This site on a diguanylate cyclase from Xanthomonadaceae poses a problem of mixed chemistry. Its helices and strands place aromatic rings and leucines right beside acidic and basic side chains. A binder has to cover the greasy parts while compensating any charges that lose contact with water.

The target sequence: MIFEQARELAMLRSLRELQDVAEARRHADESENRMRHLAEQASRDALTGVFNRHQLGTALAHEFELATRQAWPLSIAFIDLDDFKRVNDAHGHLVGDEVLRNFAQTLQRMVRTSDLVARYGGEEFLVILPNTTAEAALMVIERILAETARTPMAQLPGGPLHITFSAGLATHGGGDRQFESIEHLLQAADTTLYRSKHRGRNRVTAYDATEVPAQPTPRAH

The starting binder, a nanobody (VHH): QVQLQESGGGLVQAGGSLKLSCTASGLVFSLYSMGWFRQIARKKREFVASISSVDGTTNYLDSVKGRFIISRDDAKNTLYLQMNSLKPEDTAVYYCAAGFFPRGTPFESRIDYWGQGTQVTVSS

The two are predicted to dock like this:
Amino acid sequence: MIFEQARELAMLRSLRELQDVAEARRHADESENRMRHLAEQASRDALTGVFNRHQLGTALAHEFELATRQAWPLSIAFIDLDDFKRVNDAHGHLVGDEVLRNFAQTLQRMVRTSDLVARYGGEEFLVILPNTTAEAALMVIERILAETARTPMAQLPGGPLHITFSAGLATHGGGDRQFESIEHLLQAADTTLYRSKHRGRNRVTAYDATEVPAQPTPRAH
Amino acid sequence: QVQLQESGGGLVQAGGSLKLSCTASGLVFSLYSMGWFRQIARKKREFVASISSVDGTTNYLDSVKGRFIISRDDAKNTLYLQMNSLKPEDTAVYYCAAGFFPRGTPFESRIDYWGQGTQVTVSS
């Protein structure tokens, strides 16, 4: 009788210990899954699934260093959807979100595995084209322009919604188009995007260091 | 993984000076425009100063112009705020902020990261 009760108590203690180990393992597994999910959230845009601004910065730093070291061209395209505010104003933010999702999917579908797509913010995107000359990059962006124009970005009661975009392309490397830094490369693409908007939108413009800057001259005085 | 860590806060008499520092890790510092915000008790966080990643252009809240100087040292991943001629109304928690290449938008509209804050108390 006493021996049987002692054995039962030892078994209950052993079962509790096994339960404690199993629970600790479940908590560890849950913590690992949560950390992986948080890491994905840290690198991806929640709406579109492309890279966010943080991962864009990290990726661009790595690609710029690689291009410089390998003497390969690196092209980037800054992209703004044309008249996106009007889409939101006319159709609401749910339609605007659908447009952003579908446009991001179009970008992702039309670039190579080695290329990177990021949402910079709002209706602004950046495409990174490693080891890609200015001429080749221009052809890629022009194909995306054409595909975007013919692909519905949303479905409305009155029919499909189409949108266009403007892009500024800048290339680091190859010939005499070396940039001192990633910031200067980004600024060149951004300035060039401004030119695309002022030339009538729905186009890509390639950076040309010999052109007069699109931005106004500093004010006198 | 990204961390902005402020230091240099404390208690100072009116008319005195303090220098705040913010050390950044986990980001490519040179790609970020940097700035300082402050939160006075029971008020919204307000912009104090910024310095651009592209050309080093600085902007200041009007009430601190001429008294505060923002600077950055990209080699040390560190942002500074030199605060001179301090007034009791400068008493606040000061926050470091980082925004990736904000383009033509105001710095304060595109903040990606915030520090934890450091208290500055200016006694009369």

Every structure and binding effect here is computed rather than measured, so read each as a prediction. Residues are numbered sequentially along each chain, without an antibody numbering scheme.

At the start, the nanobody's CDR1 loop lies against the target's Gly57, Ala61, Ile182 and Glu183, and CDR2 touches Gln187. CDR3 spans the target from Arg53, across Tyr120 and Phe78, to the acidic trio of Asp80, Glu124 and Asp190. In each round, a script makes one or two swaps in the running best.

## Round 1: F101Q

First to be assessed is the F101Q variant, and its predicted binding is far weaker than that of the starting design. Phe101, in CDR3, rests against the target's Phe78, Tyr120, Leu186, Gln187 and Asp190, and its backbone hydrogen-bonds to Tyr120.

With glutamine there, the nanobody cannot be placed reliably on the target. A flexible, polar amide is probably a poor substitute for a flat ring on this partly greasy patch. Phe101 stays.

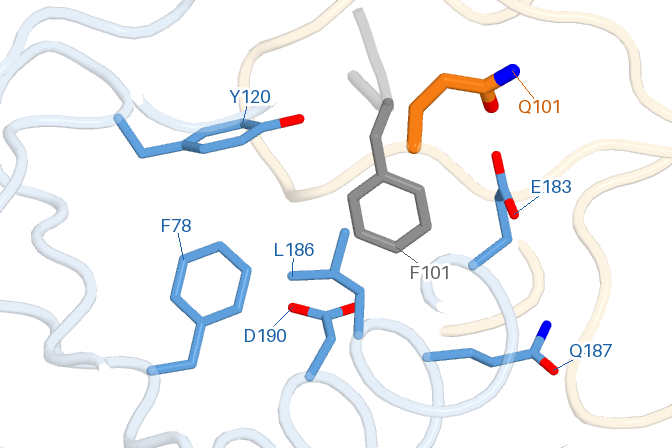
F101Q, with the old side chain in gray, the new one in orange and target residues, including Phe78, Tyr120 and Leu186, in blue. Here and below, any dashes link polar atoms that lie close in one sampled model; the text goes by what most predictions agree on, which may be fewer bonds.

## Round 2: T57S and G99N

The sequence containing T57S and G99N is predicted to bind the target more tightly. Neither position 57 in CDR2 nor position 99 in CDR3 keeps a lasting contact with the target, before or after.

Elsewhere, the binder's Arg110 settles against target Arg53 and loses its salt bridge to Glu124, while the binder's Phe100 loses a backbone hydrogen bond to target Tyr120. These shifts do not explain the gain, and neither swap can be credited alone. Both enter the running best.

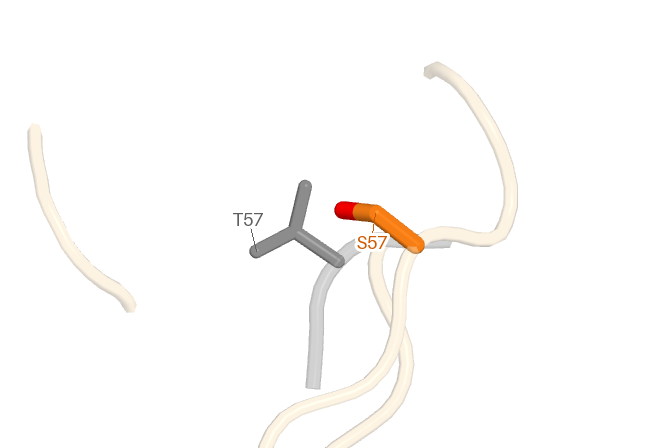
The T57S swap, with no target residue near enough to be drawn.

## Round 3: R103Y and R110N

Set against the running best, the variant with R103Y and R110N shows far inferior predicted binding. Both arginines belong to CDR3. Arg103 lies along the target's Phe78 and Tyr120 and forms salt bridges with Asp80, Glu124 and Asp190. Arg110 leans on target Arg53, despite their like charges, and hydrogen-bonds to Tyr120.

The variant yields no trustworthy complex and is dropped. Losing a positive charge beside the acidic trio is a plausible cause, though the two swaps cannot be separated.

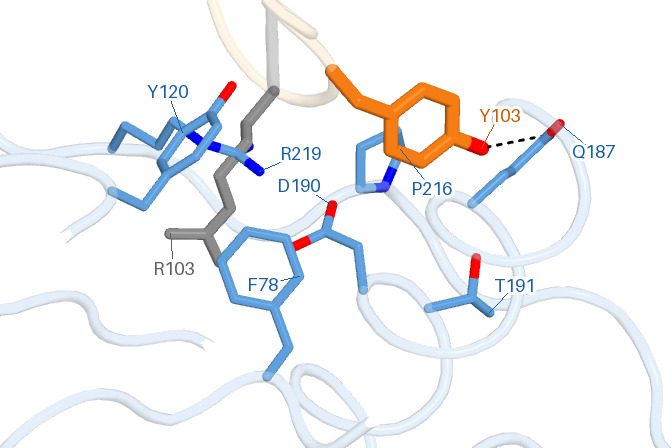
R103Y, shown with target residues including Phe78, Tyr120 and Asp190.

## Round 4: L31F and R110Y

The variant carrying L31F and R110Y is expected to bind far less avidly than the running best. Leu31, in CDR1, nestles against the target's Gly57, Ile182 and Glu183, bridging two helices.

The model finds no convincing arrangement for the variant. Phenylalanine may be too bulky for the leucine's niche, and tyrosine may fail to reproduce Arg110's hydrogen bond to target Tyr120. Either could be responsible, and neither is kept.

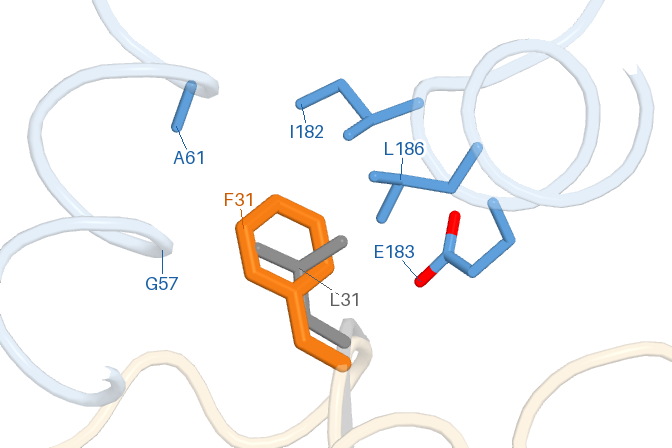
L31F among the target's Gly57, Ala61, Ile182, Glu183 and Leu186.

## Round 5: L31N and R103W

Think of L31N with R103W as a large downgrade to predicted binding. Asparagine puts a polar group where Leu31 meets the target's Ile182. Tryptophan offers a broad ring but none of the charge that Arg103 brings to the target's acids.

Both are plausible mismatches, but the variant's placement is too uncertain to reveal new contacts or apportion blame. The running best is unchanged.

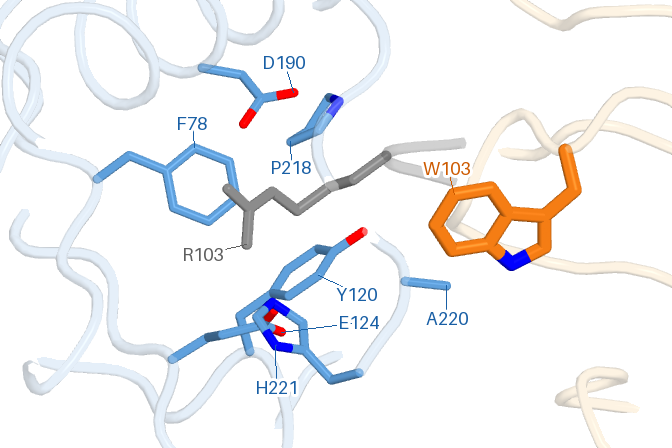
R103W, with the variant laid onto the earlier design's pose, near target Phe78, Tyr120, Glu124 and Asp190.

## Round 6: S52N and S109Q

Here the variant under assessment has S52N and S109Q, and its computed binding is far stronger than that of the running best. Ser109, in CDR3, has no regular partner on the target, whereas Gln109 lies against His221, the last residue of the target sequence, and hydrogen-bonds to it. Glutamine's extra length presumably supplies the reach.

Position 52, in CDR2, makes no persistent contact as serine or asparagine. The backbone hydrogen bond from binder Phe100 to target Tyr120 also returns. The histidine contact is a tempting explanation, but the gain belongs to the pair, and both swaps carry forward.

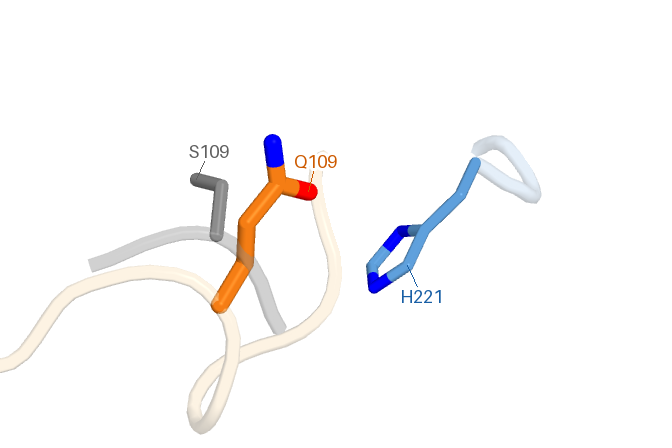
S109Q beside the target's His221.

## Round 7: S53T

The sequence containing S53T binds the target more tightly in the model. This CDR2 position only grazes the target's Glu183, whether it holds serine or threonine, so the contacts leave the gain unexplained.

Threonine keeps the hydroxyl and adds a methyl branch near the backbone, which might steady the loop. Thr53 joins the running best.

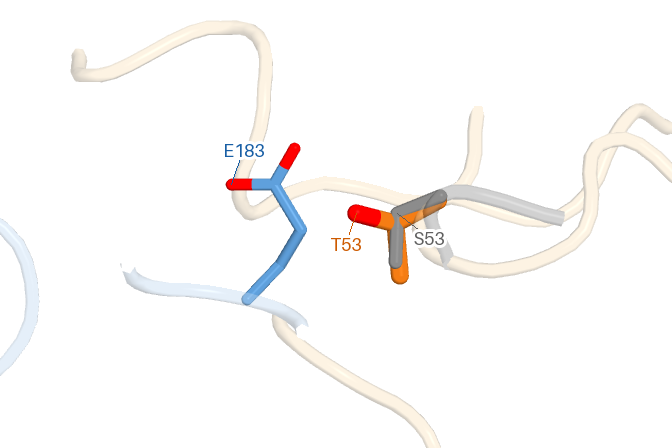
S53T next to the target's Glu183.

## Round 8: T53S and S57T

When the variant with T53S and S57T is set against the running best, its predicted binding is inferior. Both swaps restore starting residues in CDR2. Position 53 still skims target Glu183, and position 57 still has no stable contact.

Nearby, the binder's Val54 loses its packing against Glu183. An unfavorable approach between framework Asp74 and that same glutamate also disappears, apparently without making up the difference. The result agrees with round 7, though it does not isolate S57T. Thr53 and Ser57 stay.

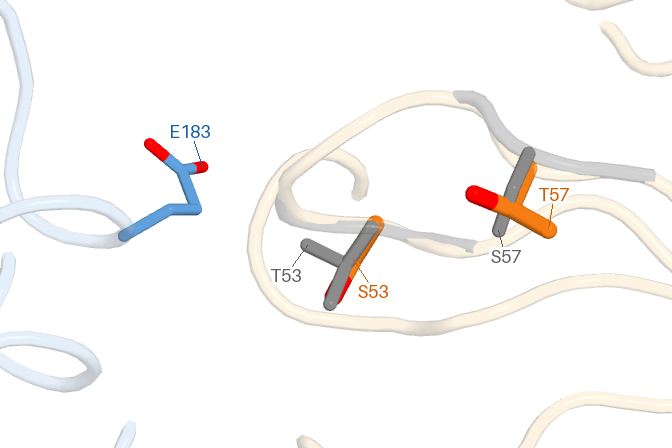
T53S and S57T, drawn with the target's Glu183.

## Round 9: R103F and R110E

With R103F and R110E, the nanobody is expected to bind much less avidly than the running best. Phenylalanine could in principle suit the target's Phe78 and Tyr120, but it cannot replace Arg103's salt bridges.

Glutamate at binder position 110 looks attractive on paper, since it would turn repulsion from target Arg53 into attraction. No dependable complex emerges, however, so any such benefit stays hidden. Both swaps are discarded.

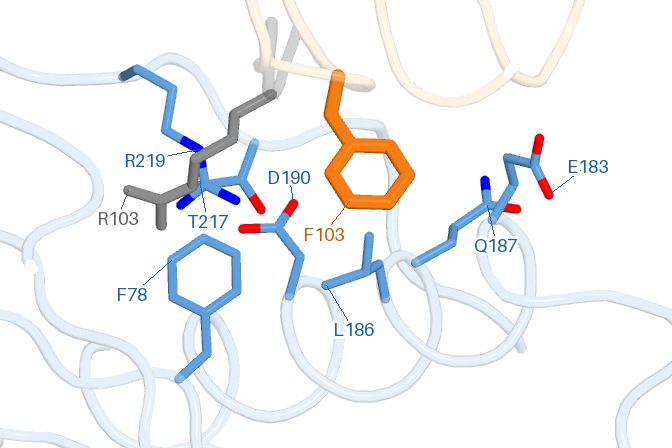
R103F with target residues including Phe78, Leu186, Asp190 and Arg219.

## Round 10: F101L and D112E

Think of F101L plus D112E as a steep downgrade to modeled binding. Both CDR3 swaps are conservative, yet the variant has no well-defined position on the target.

Leucine stays hydrophobic but lacks the flat face that Phe101 presents to target Phe78 and Leu186. Glutamate keeps the charge of Asp112's salt bridge with target Arg53 but holds it farther out. Shape or reach seems to matter at one or both positions, and neither swap survives.

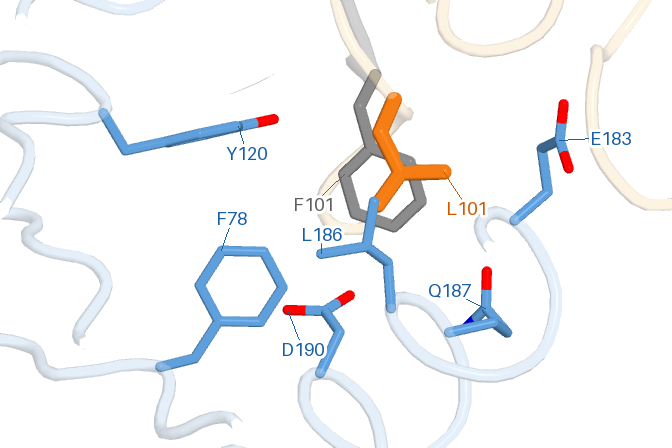
F101L near the target's Phe78, Tyr120, Leu186 and Gln187.

## Round 11: G26D and R103Q

The variant assessed in this round has G26D and R103Q, and its predicted binding is much weaker than that of the running best. Position 26, in CDR1, merely brushes target His54 in either form.

Gln103 preserves the packing against target Phe78, Tyr120 and Asp190, and hydrogen-bonds to Tyr120, Glu124 and Asp190. The salt bridges, though, are gone. This suggests that neutral hydrogen bonds cannot stand in for a positive charge among these acids, although losing the binder's flexible Gly26 may also cost something. The pair is set aside.

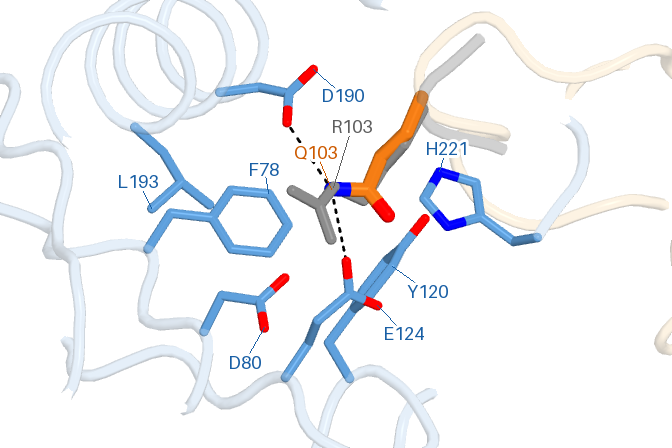
R103Q amid target residues including Phe78, Asp80, Tyr120, Glu124 and Asp190.

## Round 12: P102S

The sequence containing P102S is predicted to bind far more loosely. Pro102 sits between Phe101 and Arg103 in CDR3 and makes only glancing contact with target Tyr120. Serine does the same, and Phe101 even gains packing against that tyrosine.

The contacts therefore do not account for the loss. Proline restricts the backbone, so it may hold its two neighbors ready to meet the target. Pro102 is retained.

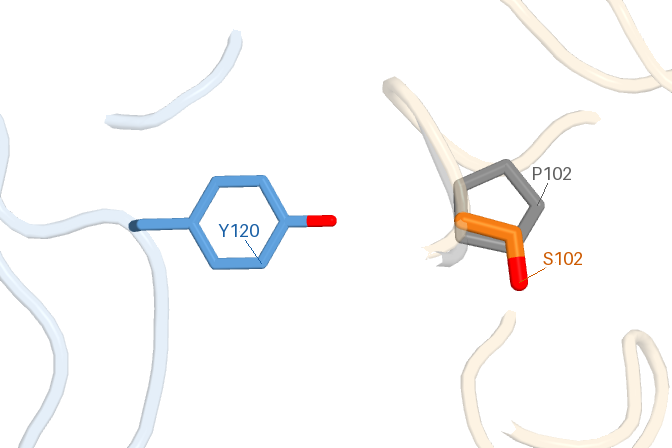
P102S alongside the target's Tyr120.

## Round 13: T105S

Compared with the running best, the T105S variant is about indistinguishable in predicted binding. Thr105, in CDR3, has no consistent target contact, and serine comes just within reach of target Arg219.

The lost methyl group appears to matter little here. With no clear gain, the running best keeps Thr105.

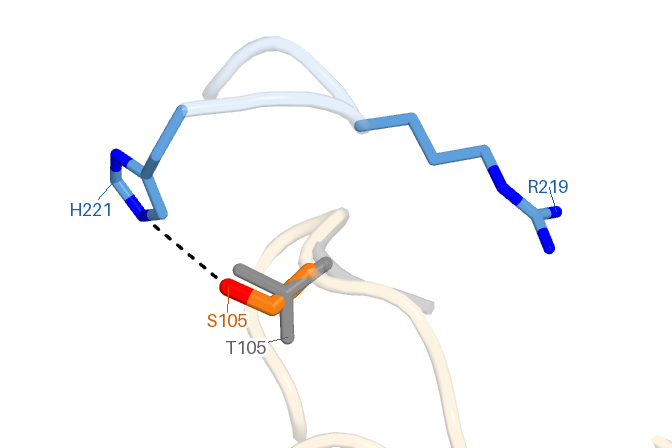
T105S with the target's Arg219 and His221.

## Round 14: R103I

The R103I variant is expected to bind far less avidly than the running best, and this time the loss belongs to position 103 alone. Short, branched and uncharged, isoleucine cannot form salt bridges with target Asp80, Glu124 and Asp190, and no credible bound structure results.

Arginine does sit near the target's positive Lys197 and Arg219, but its attraction to the acids seems to outweigh that repulsion. Arg103 stays.

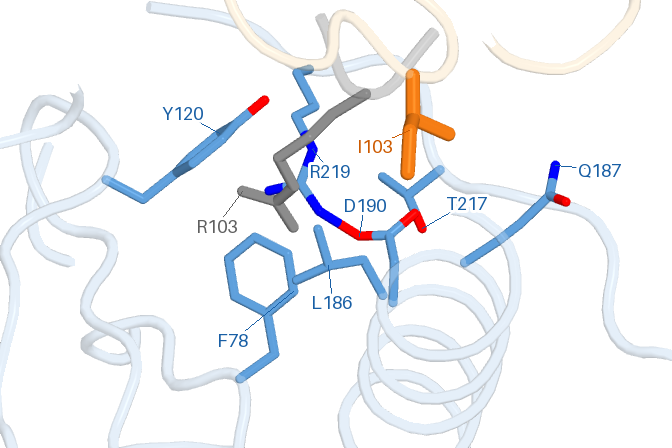
R103I with target residues including Phe78, Tyr120, Leu186 and Asp190.

## Round 15: L31F

Think of L31F on its own as a major downgrade to predicted binding. Leucine's fit against target Gly57, Ile182 and Glu183 gives way to a complex that cannot be modeled with confidence.

This swap is thus damaging even without R110Y, its partner in round 4. Both side chains are hydrophobic, which points to size or shape as the likely problem. Leu31 remains.

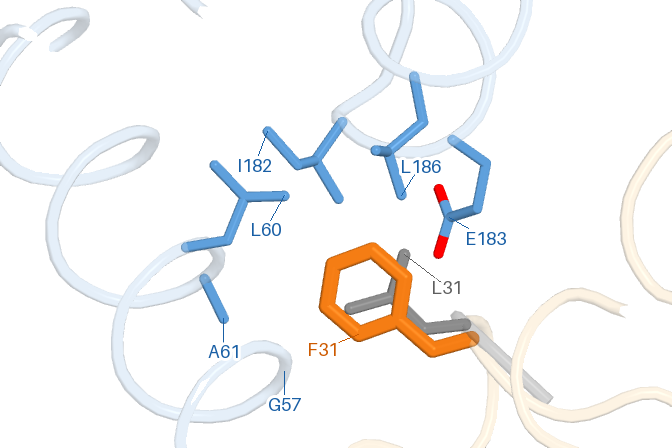
L31F near the target's Gly57, Leu60, Ala61 and Ile182.

## Round 16: T53S and P102L

For the variant with T53S and P102L, computed binding is far weaker than that of the running best. Thr53 and Pro102 only lightly touch target Glu183 and Tyr120, respectively, yet replacing them leaves the nanobody's placement unresolved.

Leucine, like serine, lacks proline's backbone constraint, which fits the idea of a preshaped CDR3. T53S also undoes an earlier gain, so the blame may be shared. Neither is adopted.

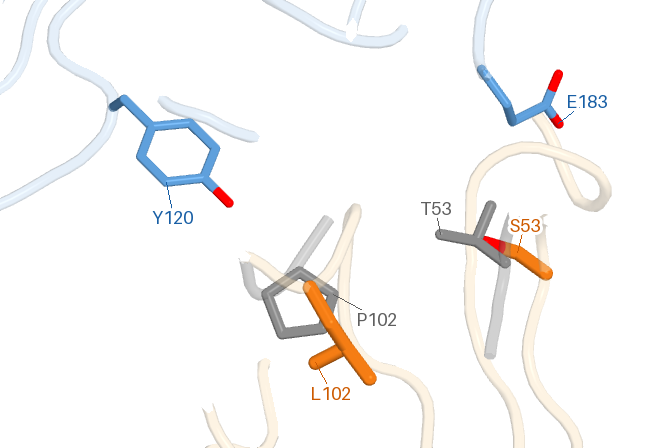
T53S and P102L with the target's Tyr120 and Glu183.

## Round 17: T53E and R103I

The sequence containing T53E and R103I binds much more loosely in the model, with no reliable contacts to inspect. T53E puts a negative charge near target Glu183, which could be repulsive, while R103I again removes the salt bridges to the acidic trio.

Because R103I alone causes a large predicted loss, this round says little about T53E. Both are rejected.

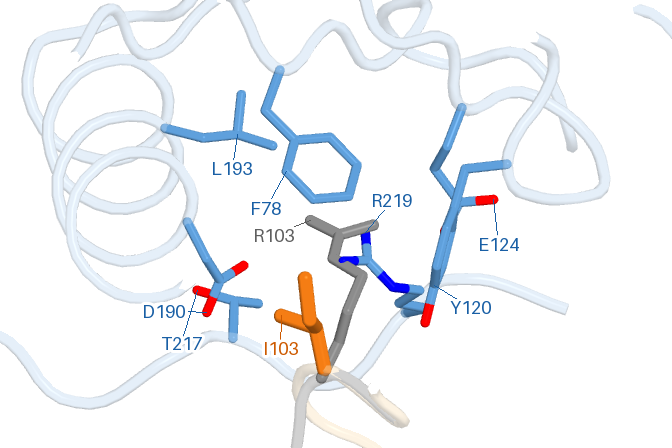
R103I among target residues including Phe78, Tyr120, Glu124 and Asp190.

## What the predictions favor

The overall best is the design from round 7. It carries S52N, S53T, T57S, G99N and S109Q, has a confidently modeled interface, and is predicted to bind far better than the start.

Its sequence: QVQLQESGGGLVQAGGSLKLSCTASGLVFSLYSMGWFRQIARKKREFVASINTVDGSTNYLDSVKGRFIISRDDAKNTLYLQMNSLKPEDTAVYYCAANFFPRGTPFEQRIDYWGQGTQVTVSS

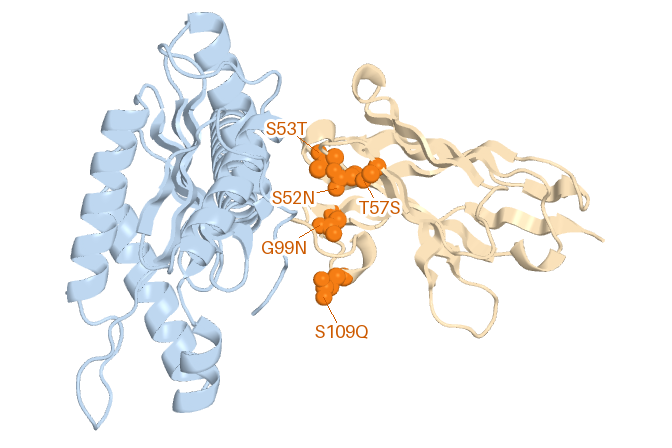
The whole final complex, with the target in pale blue, the binder in pale orange and side chains that differ from the start as orange spheres.

The predictions favor a CDR3 that matches both sides of the site's chemistry. That means an aromatic Phe101 against target Phe78 and Leu186, a long, positive Arg103 reaching target Asp80, Glu124 and Asp190, and Pro102 between the two, probably to shape the loop. In CDR1, they favor a leucine-sized hydrophobe at position 31.

Around this core, the binder's Phe100 covers target Leu56 and Tyr120, Ser30 and Tyr113 hydrogen-bond to target Glu183 and His54, and Arg110 and Asp112 engage target Arg53. None is swapped alone, so their requirements are less certain.

The predicted gains come from neutral, polar side chains at or beyond the edge of the interface, with only Thr53 shown to help by itself. The changes to avoid are removing the charge at binder position 103, the ring at 101 or the proline at 102, and putting a bulky ring at 31.